Researcher: The target is the UPF0235 protein EU538_03895 from a Thorarchaeota archaeon: MIDEAIWKGDAGTFVRVVVKTQSREEELIAGVLPRFVEINLHSPARKGKANKELLKRFSDVVGCMMSEIAIASGHKSPEKILLIAGRDAEEIREILLENV

The starting binder is a nanobody, numbered sequentially along its chain: QVQLVESGGGLVQTGGSLRLSCAASGRTSSIAAMGWFRQAPGKEREFVSSIFFETGTKFYANSVKGRFTISRDNAKNTVYLQMNSLKAEDTAVYYCAAAPDGYLDDLGRGGGAYWGQGTQVTVSS

In silico complex, binder last:
């Protein structure tokens, strides 16, 4: 069990997120905690709307293409793991912290 | 509840090509991703490639990027691994893996819930 919010694996960099749907907060990144990144999404948690918003906005924040990111775990859960092709975990952590 | 059947392994010279296939059967509608892992003698199993079904996003280990291509036939619940420019270090047993949502550890650690029997790929120099 990985006990970090952001870690490097063979496939790329993994990010554990906890999403809040139907949020009025404008900022995507609510906080970077030891075990997860808190995410604000405007969309409701149904018909894939929140997942689509998550991938688009998260990819924009970290500067990757939509073809380089996926939800690796938790498609139907507020607790998800994202996978980003290539990138370094420390690089991703720094970017997310800059966007809190 | 999901069975995976691999095929396409064999013996090939360096620089050659092979195409692995993995057909999924059973309760396949719950599968969120499929991928390939490999294990050489005396080494730990390692990630090779994966494809996530929702977006079609594909991932590759650095050691195979540019040489291997993963693809999916949605109608047949089959994934393929096209392996080109094969090297001696690609010699391994290749395993297909599938992961339903909710079972996901990362596929990069070999966290699939279902595994095939493996198919041997041997690259002679």
């Amino acid at each position: 069990m990985i006990d970090e919010a952001i870690w490097k694996g063979d496939a790329g960099t993994f990010v554990r997120v906890v999403v809040k749907t139907q949020s009025r907060e404008e900022e995507l990144i609510a906080g970077v905690l030891p075990r997860f990144v808190e995410i604000n999404l405007h969309s409701p948690a149904r018909k894939g709307k929140a997942n689509k918003e998550l991938l688009k906005r998260f990819s924009d924040v970290v500067g990757c293409m939509m073809s380089e990111i996926a939800i690796a775990s938790g498609h139907k859960s507020p607790e998800k793991i994202l996978l980003i092709a290539g990138r370094d975990a420390e690089e991703i952590r720094e970017i997310l912290l800059e966007n809190v | 509840q999901v069975q995976l059947v691999e095929s396409g392994g064999g013996l090939v010279q360096t620089g050659g090509s092979l195409r692995l296939s993995c057909a999924a059967s059973g309760r396949t509608s719950s599968i969120a991703a499929m991928g390939w892992f490999r294990q050489a003698p005396g080494k730990e199993r390692e990630f090779v490639s994966s494809i996530f079904f929702e977006t079609g996003t594909k991932f590759y280990a650095n050691s195979v990027k540019g040489r291997f291509t993963i693809s999916r036939d949605n109608a047949k619940n089959t994934v393929y691994l096209q392996m080109n420019s094969l090297k001696a270090e690609d010699t391994a047993v290749y395993y297909c893996a599938a992961a339903p949502d909710g079972y996901l550890d990362d596929l990069g650690r070999g966290g699939g819930a279902y595994w095939g029997q493996g198919t041997q790929v041997t690259v002679s120099s």

Modeller: All structures and binding outcomes here are computed predictions, not measurements.

Researcher: Does F59M render the binder less effective at binding the target?

Modeller: Yes, it is predicted to be far less effective. Phe59 in CDR2 rests against the target's Glu68, Ile69, Ala70, Leu83 and Ala85. With methionine, no reliable binding arrangement emerges, suggesting that a flexible chain cannot replace the flat ring on this largely nonpolar patch.

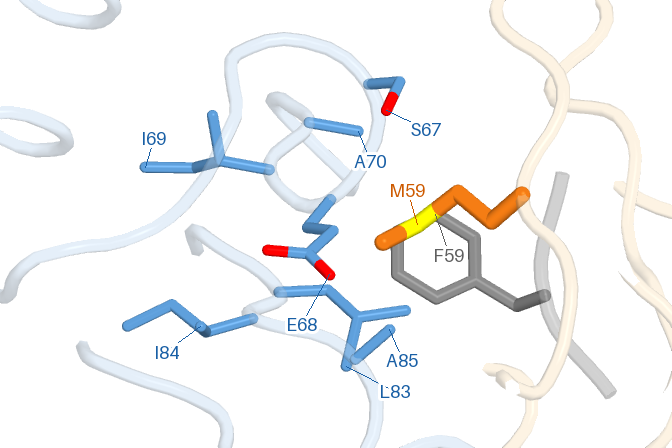
F59M, with the old side chain gray, the new one orange and target residues, including Ala70 and Leu83, blue. In every panel, a dashed line is a polar contact in that particular model; only those that persist from model to model count as bonds in the text.

Researcher: Do F52L, D101F and L104F make it a better binder?

Modeller: No, a far worse one in the prediction. Phe52 in CDR2 covers the target's Ala70, Ile71, Ala72 and Leu83. In CDR3, Asp101 hydrogen-bonds to the target's Gly74 and His75, while Leu104 has no lasting partner. The variant cannot be placed confidently, and no single change can be blamed.

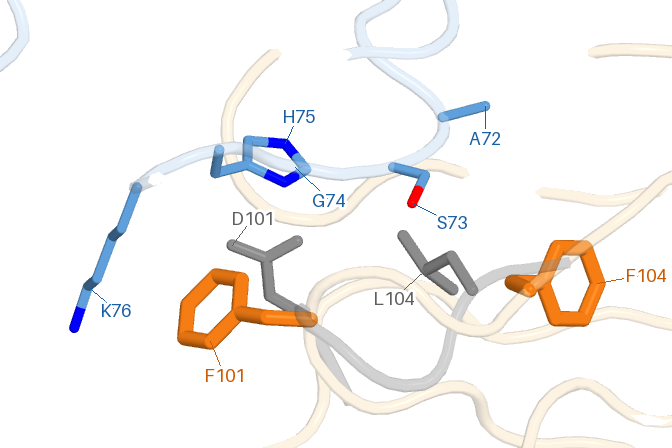
D101F and L104F overlaid on the earlier pose, near target Gly74 and His75.

Researcher: What impact does L104I have on binding strength?

Modeller: Predicted strength is essentially unaffected. Isoleucine reaches the target's Ile81, but this added nonpolar contact brings no clear benefit, so leucine stays.

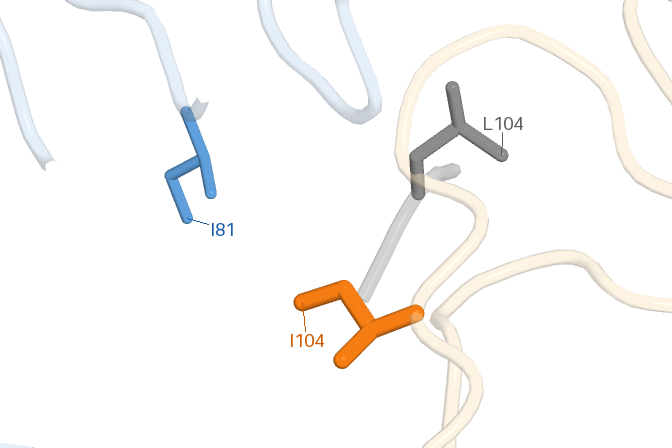
L104I beside target Ile81, with the old binder overlaid on the new pose.

Researcher: Should F52I with T57L and F59I be considered a gain-of-binding variant?

Modeller: No, predicted binding falls sharply. Thr57 in CDR2 hydrogen-bonds to the backbone of target Ile69 and touches Ala70. The variant removes its hydroxyl and both neighbouring aromatic rings, any of which could explain why its placement becomes uncertain.

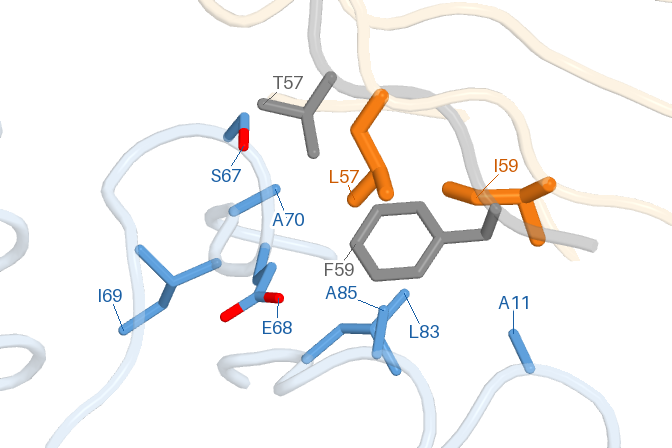
F59I and T57L near target Ile69, Ala70 and Leu83.

Researcher: How does binding shift, if at all, with T57P, F59T and D101L?

Modeller: It is predicted to shift far downward, leaving no dependable complex. The binder gives up the Phe59 ring along with the polar side chains that meet the target's Ile69, Gly74 and His75. Proline may also distort CDR2.

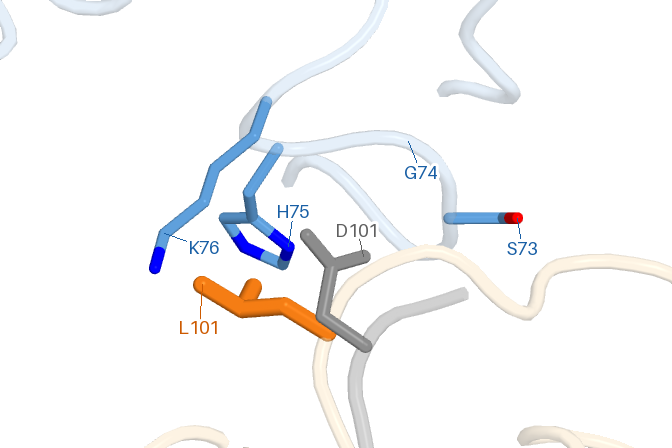
D101L overlaid on the earlier pose, near target Gly74 and His75.

Researcher: Does D101T alone make the binder less effective?

Modeller: Yes, much less, as modelled. Asp101 hydrogen-bonds to the backbone of target Gly74 and His75, and to the histidine's side chain. Threonine yields no convincing fit, so this loop probably needs the carboxylate's charge or geometry, beyond mere polarity.

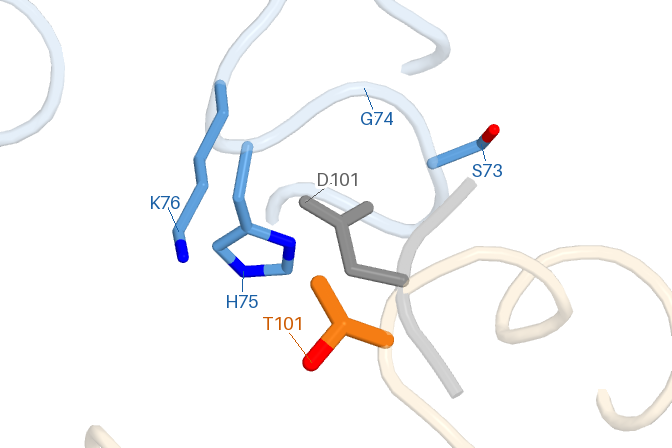
D101T beside the target loop from Ser73 to Lys76.

Researcher: Does D106W make a better binder?

Modeller: No, it is predicted to make a worse one. Neither aspartate nor tryptophan at this CDR3 position consistently touches the target, so contacts don't explain the decline.

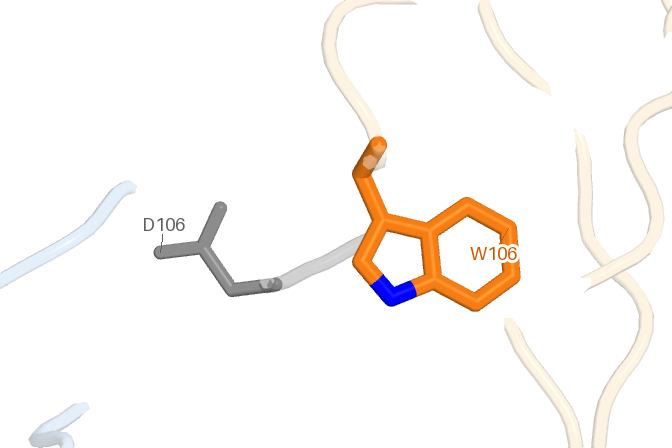
D106W with the old binder overlaid on the new pose and no target residue near enough to draw.

Researcher: How does L104K affect binding strength?

Modeller: Computed strength decreases greatly. Although the binder's Leu104 has no stable contact, lysine leaves the complex poorly defined. Since isoleucine is tolerated, the positive charge may be the difficulty.

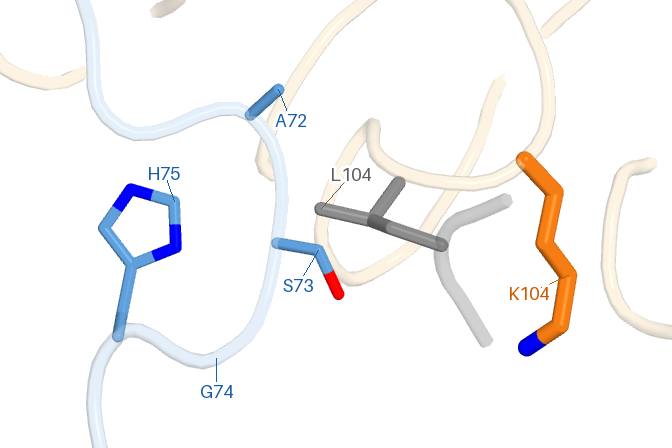
L104K overlaid on the earlier pose, near target Ala72 through His75.

Researcher: Do F52L, F59W and G108M together gain binding?

Modeller: No, they bring a large predicted loss. The binder's rings over target Ala70 and Leu83 give way to one smaller and one larger side chain, while Gly108 in CDR3, previously without a regular partner, gains bulk. No trustworthy arrangement remains, and the effects cannot be separated.

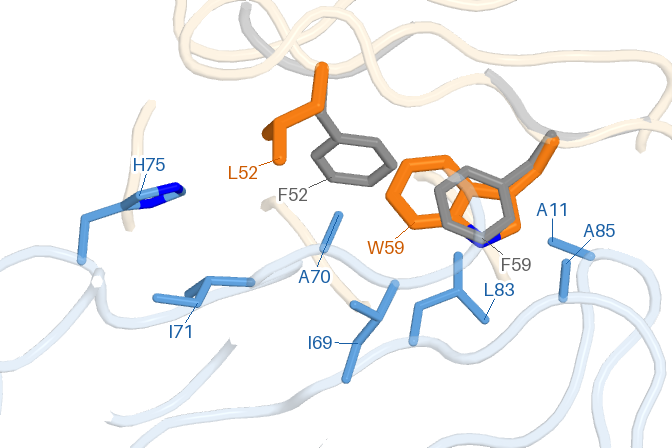
F59W and F52L overlaid on the earlier pose, near target Ala70 and Leu83.

Researcher: Can you tell me how binding shifts with T55I, F59Y and D101K?

Modeller: Steeply downward in the prediction, with no settled placement. Thr55 in CDR2 only grazes target Leu55, whereas the binder's Phe59 and Asp101 are central contacts. Reversing the charge beside target His75 is a plausible cause, though not an isolated one.

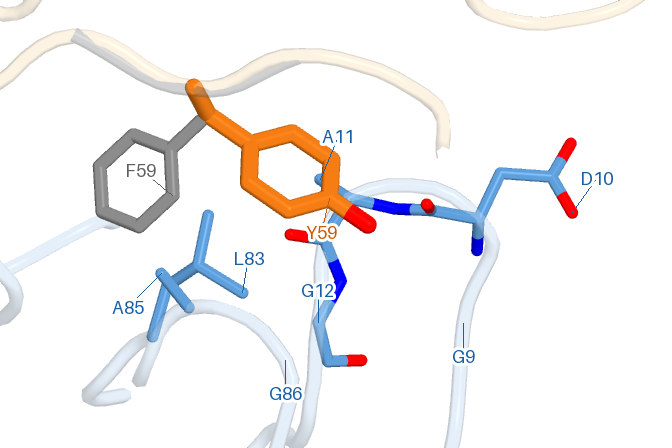
F59Y overlaid on the earlier pose, near target Ala11, Leu83 and Ala85.

Researcher: Does G108L render the binder less effective?

Modeller: Yes, weaker binding is expected. Unlike glycine, leucine reaches the target's Phe14 and Leu83. Meanwhile, binder Phe59 trades target Glu68 and Ile69 for Ala11, and binder Thr57 picks up Glu68. The added bulk may nudge CDR2 out of a better fit.

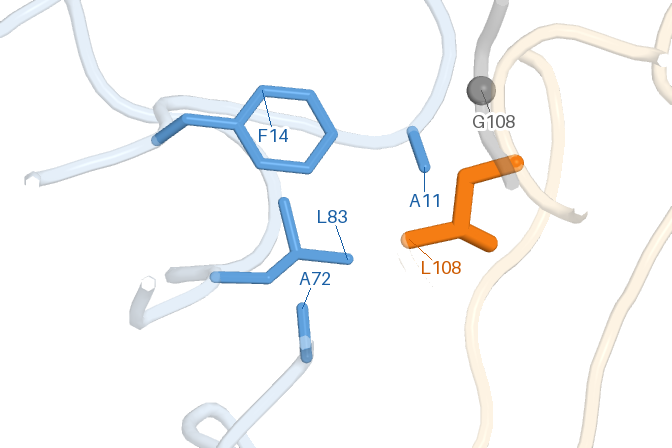
G108L beside target Phe14 and Leu83.

Researcher: Is the binder better with D106P?

Modeller: No, it is modelled as worse. Proline adds contacts with target Ala72 and Ser73, the binder's Tyr103 backbone bonds to that serine, and its Leu104 meets target Ile81. These gains don't explain the result; perhaps proline strains CDR3.

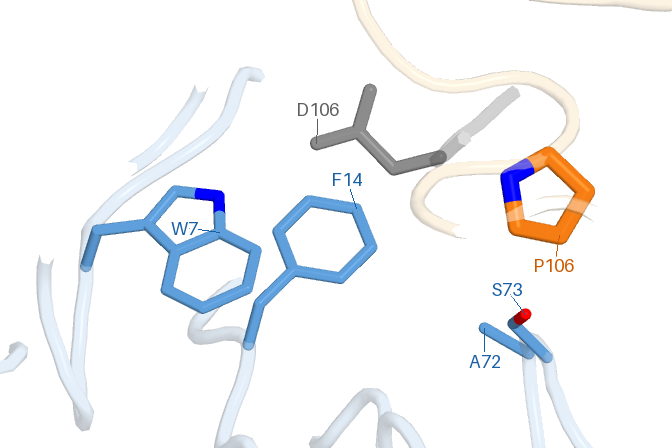
D106P beside target Ala72 and Ser73.

Researcher: What does T57I do to binding strength?

Modeller: Predicted strength drops sharply, and the binder's position becomes unclear. Isoleucine keeps threonine's branching but lacks its hydroxyl, suggesting that the hydrogen bond to the target's Ile69 backbone matters. The starting sequence remains the best design so far.

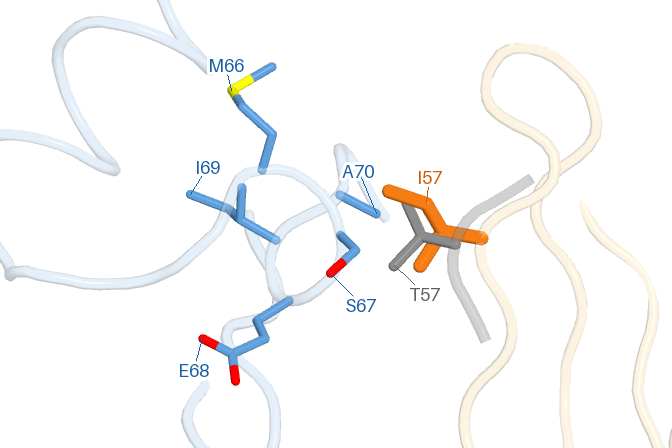
T57I near target Glu68, Ile69 and Ala70.

Researcher: Should F52Y be considered a gain-of-binding variant?

Modeller: Yes, it gains predicted binding and becomes the best design so far. Tyrosine keeps target Ala70 and Ala72 but loses Ile71 and Leu83. Binder Thr57 now also leans on target Ile69, while binder Phe59 leaves Glu68. The ring presumably still suits those small alanines, but the hydroxyl shows no bond to the target, and contacts don't clearly explain the gain.

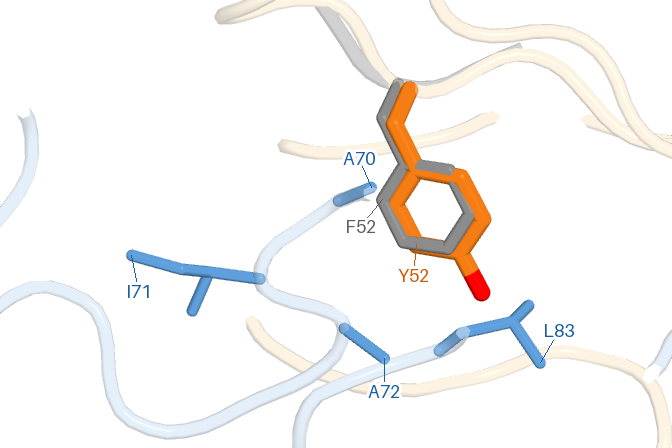
F52Y near target Ala70, Ile71, Ala72 and Leu83.

Researcher: With Tyr52 carried forward, how does binding shift with E54Q, F59Y and D105A?

Modeller: Far downward, according to the prediction. Beforehand, Glu54 in CDR2 hydrogen-bonds to target His75, and Asp105 in CDR3 lies against target Phe14. Afterwards, no reliable complex appears. Losing those charges could matter, as could adding a hydroxyl near the target's Ala11 and Ala85.

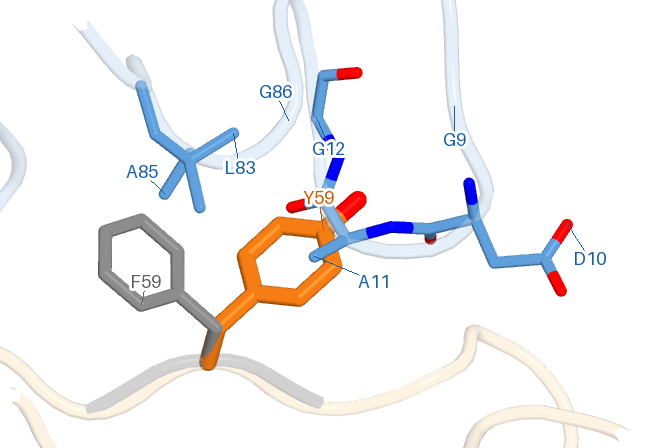
F59Y overlaid on the earlier pose, near target Ala11 and Ala85.

Researcher: Do T57P, F59N and D105S render the binder less effective?

Modeller: Yes, predicted binding is far weaker, and its geometry is uncertain. Proline cannot supply threonine's bond to target Ile69, asparagine seems poorly suited to the patch around Leu83, and serine shortens the side chain facing Phe14. Any of these may contribute.

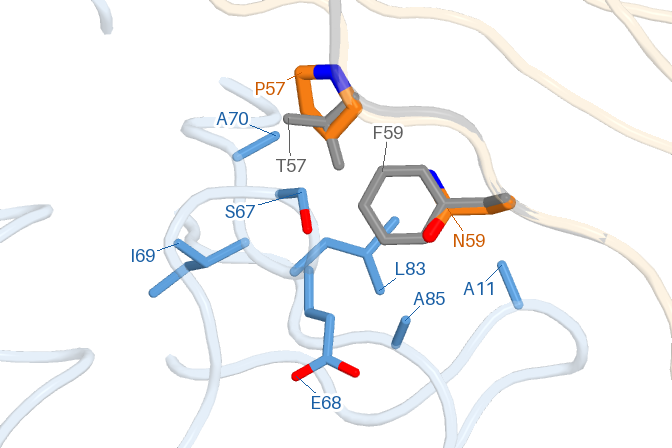
F59N and T57P overlaid on the earlier pose, near target Ile69 and Leu83.

Researcher: Do K58T, D105F and L107P make a better binder?

Modeller: Yes, a far better one in the prediction, and all three are kept. In CDR2, Thr58 just brushes target Ser67, where lysine had no lasting contact. In CDR3, Phe105 gives up aspartate's contact with target Phe14, and position 107 has no steady partner before or after.

The gains appear elsewhere. Binder Glu54 bonds to target Asn51, the binder's Gly102 backbone bonds to target Ser73, and binder Leu104 meets target Phe14. Meanwhile, binder Tyr103 leaves the target's Phe14, Ala72 and Ile81. This suggests a reshaped CDR3, though no single change can take the credit.

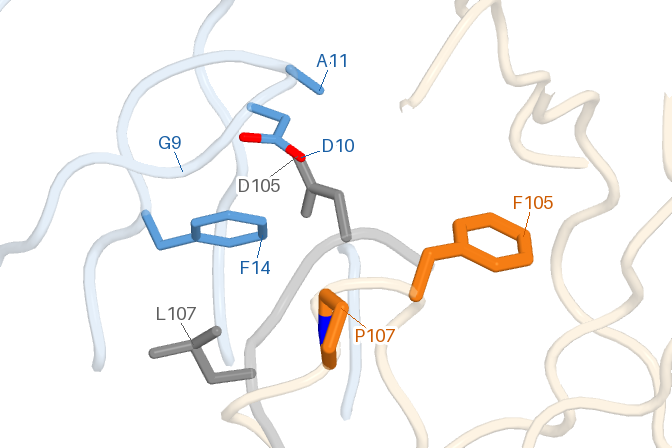
D105F and L107P with target Gly9, Asp10, Ala11 and Phe14.

Researcher: Which design is best overall?

Modeller: The one carrying F52Y, K58T, D105F and L107P, which has a confidently modelled interface and is predicted to bind far better than the start: QVQLVESGGGLVQTGGSLRLSCAASGRTSSIAAMGWFRQAPGKEREFVSSIYFETGTTFYANSVKGRFTISRDNAKNTVYLQMNSLKAEDTAVYYCAAAPDGYLFDPGRGGGAYWGQGTQVTVSS

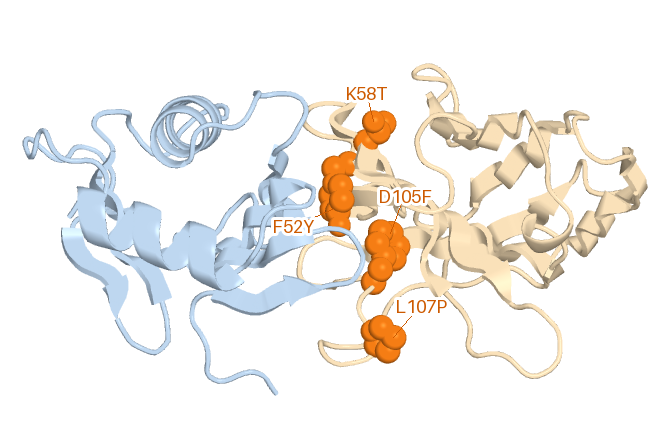
The final complex, with the target pale blue, the binder pale orange and the changed side chains as orange spheres.

Researcher: What does this target want from a binder?

Modeller: The predictions favor aromatic rings over the target's nonpolar strands: Tyr52 on its Ala70, Ala72 and Leu83, and Phe59 on its Ala70, Leu83 and Ala85. An aliphatic Leu104 covers target Phe14, Ala72 and Ile81. Framework Phe47 meets target Asp10 and Ala11, and binder Arg109 meets target Ile2 and Trp7 despite the like charge of nearby Arg16, though neither binder position is varied.

They also favor specific polar groups: the binder's Thr57 hydroxyl for the target's Ile69 backbone, its Asp101 carboxylate for Gly74 and His75, and its Glu54 for Asn51 and His75.

They disfavor replacing Thr57, Phe59 or Asp101, as well as lysine at 104, tryptophan or proline at 106, and leucine at 108. Extra contacts alone don't ensure better predicted binding; the largest gain comes from keeping the anchoring side chains and changing the loop residues around them.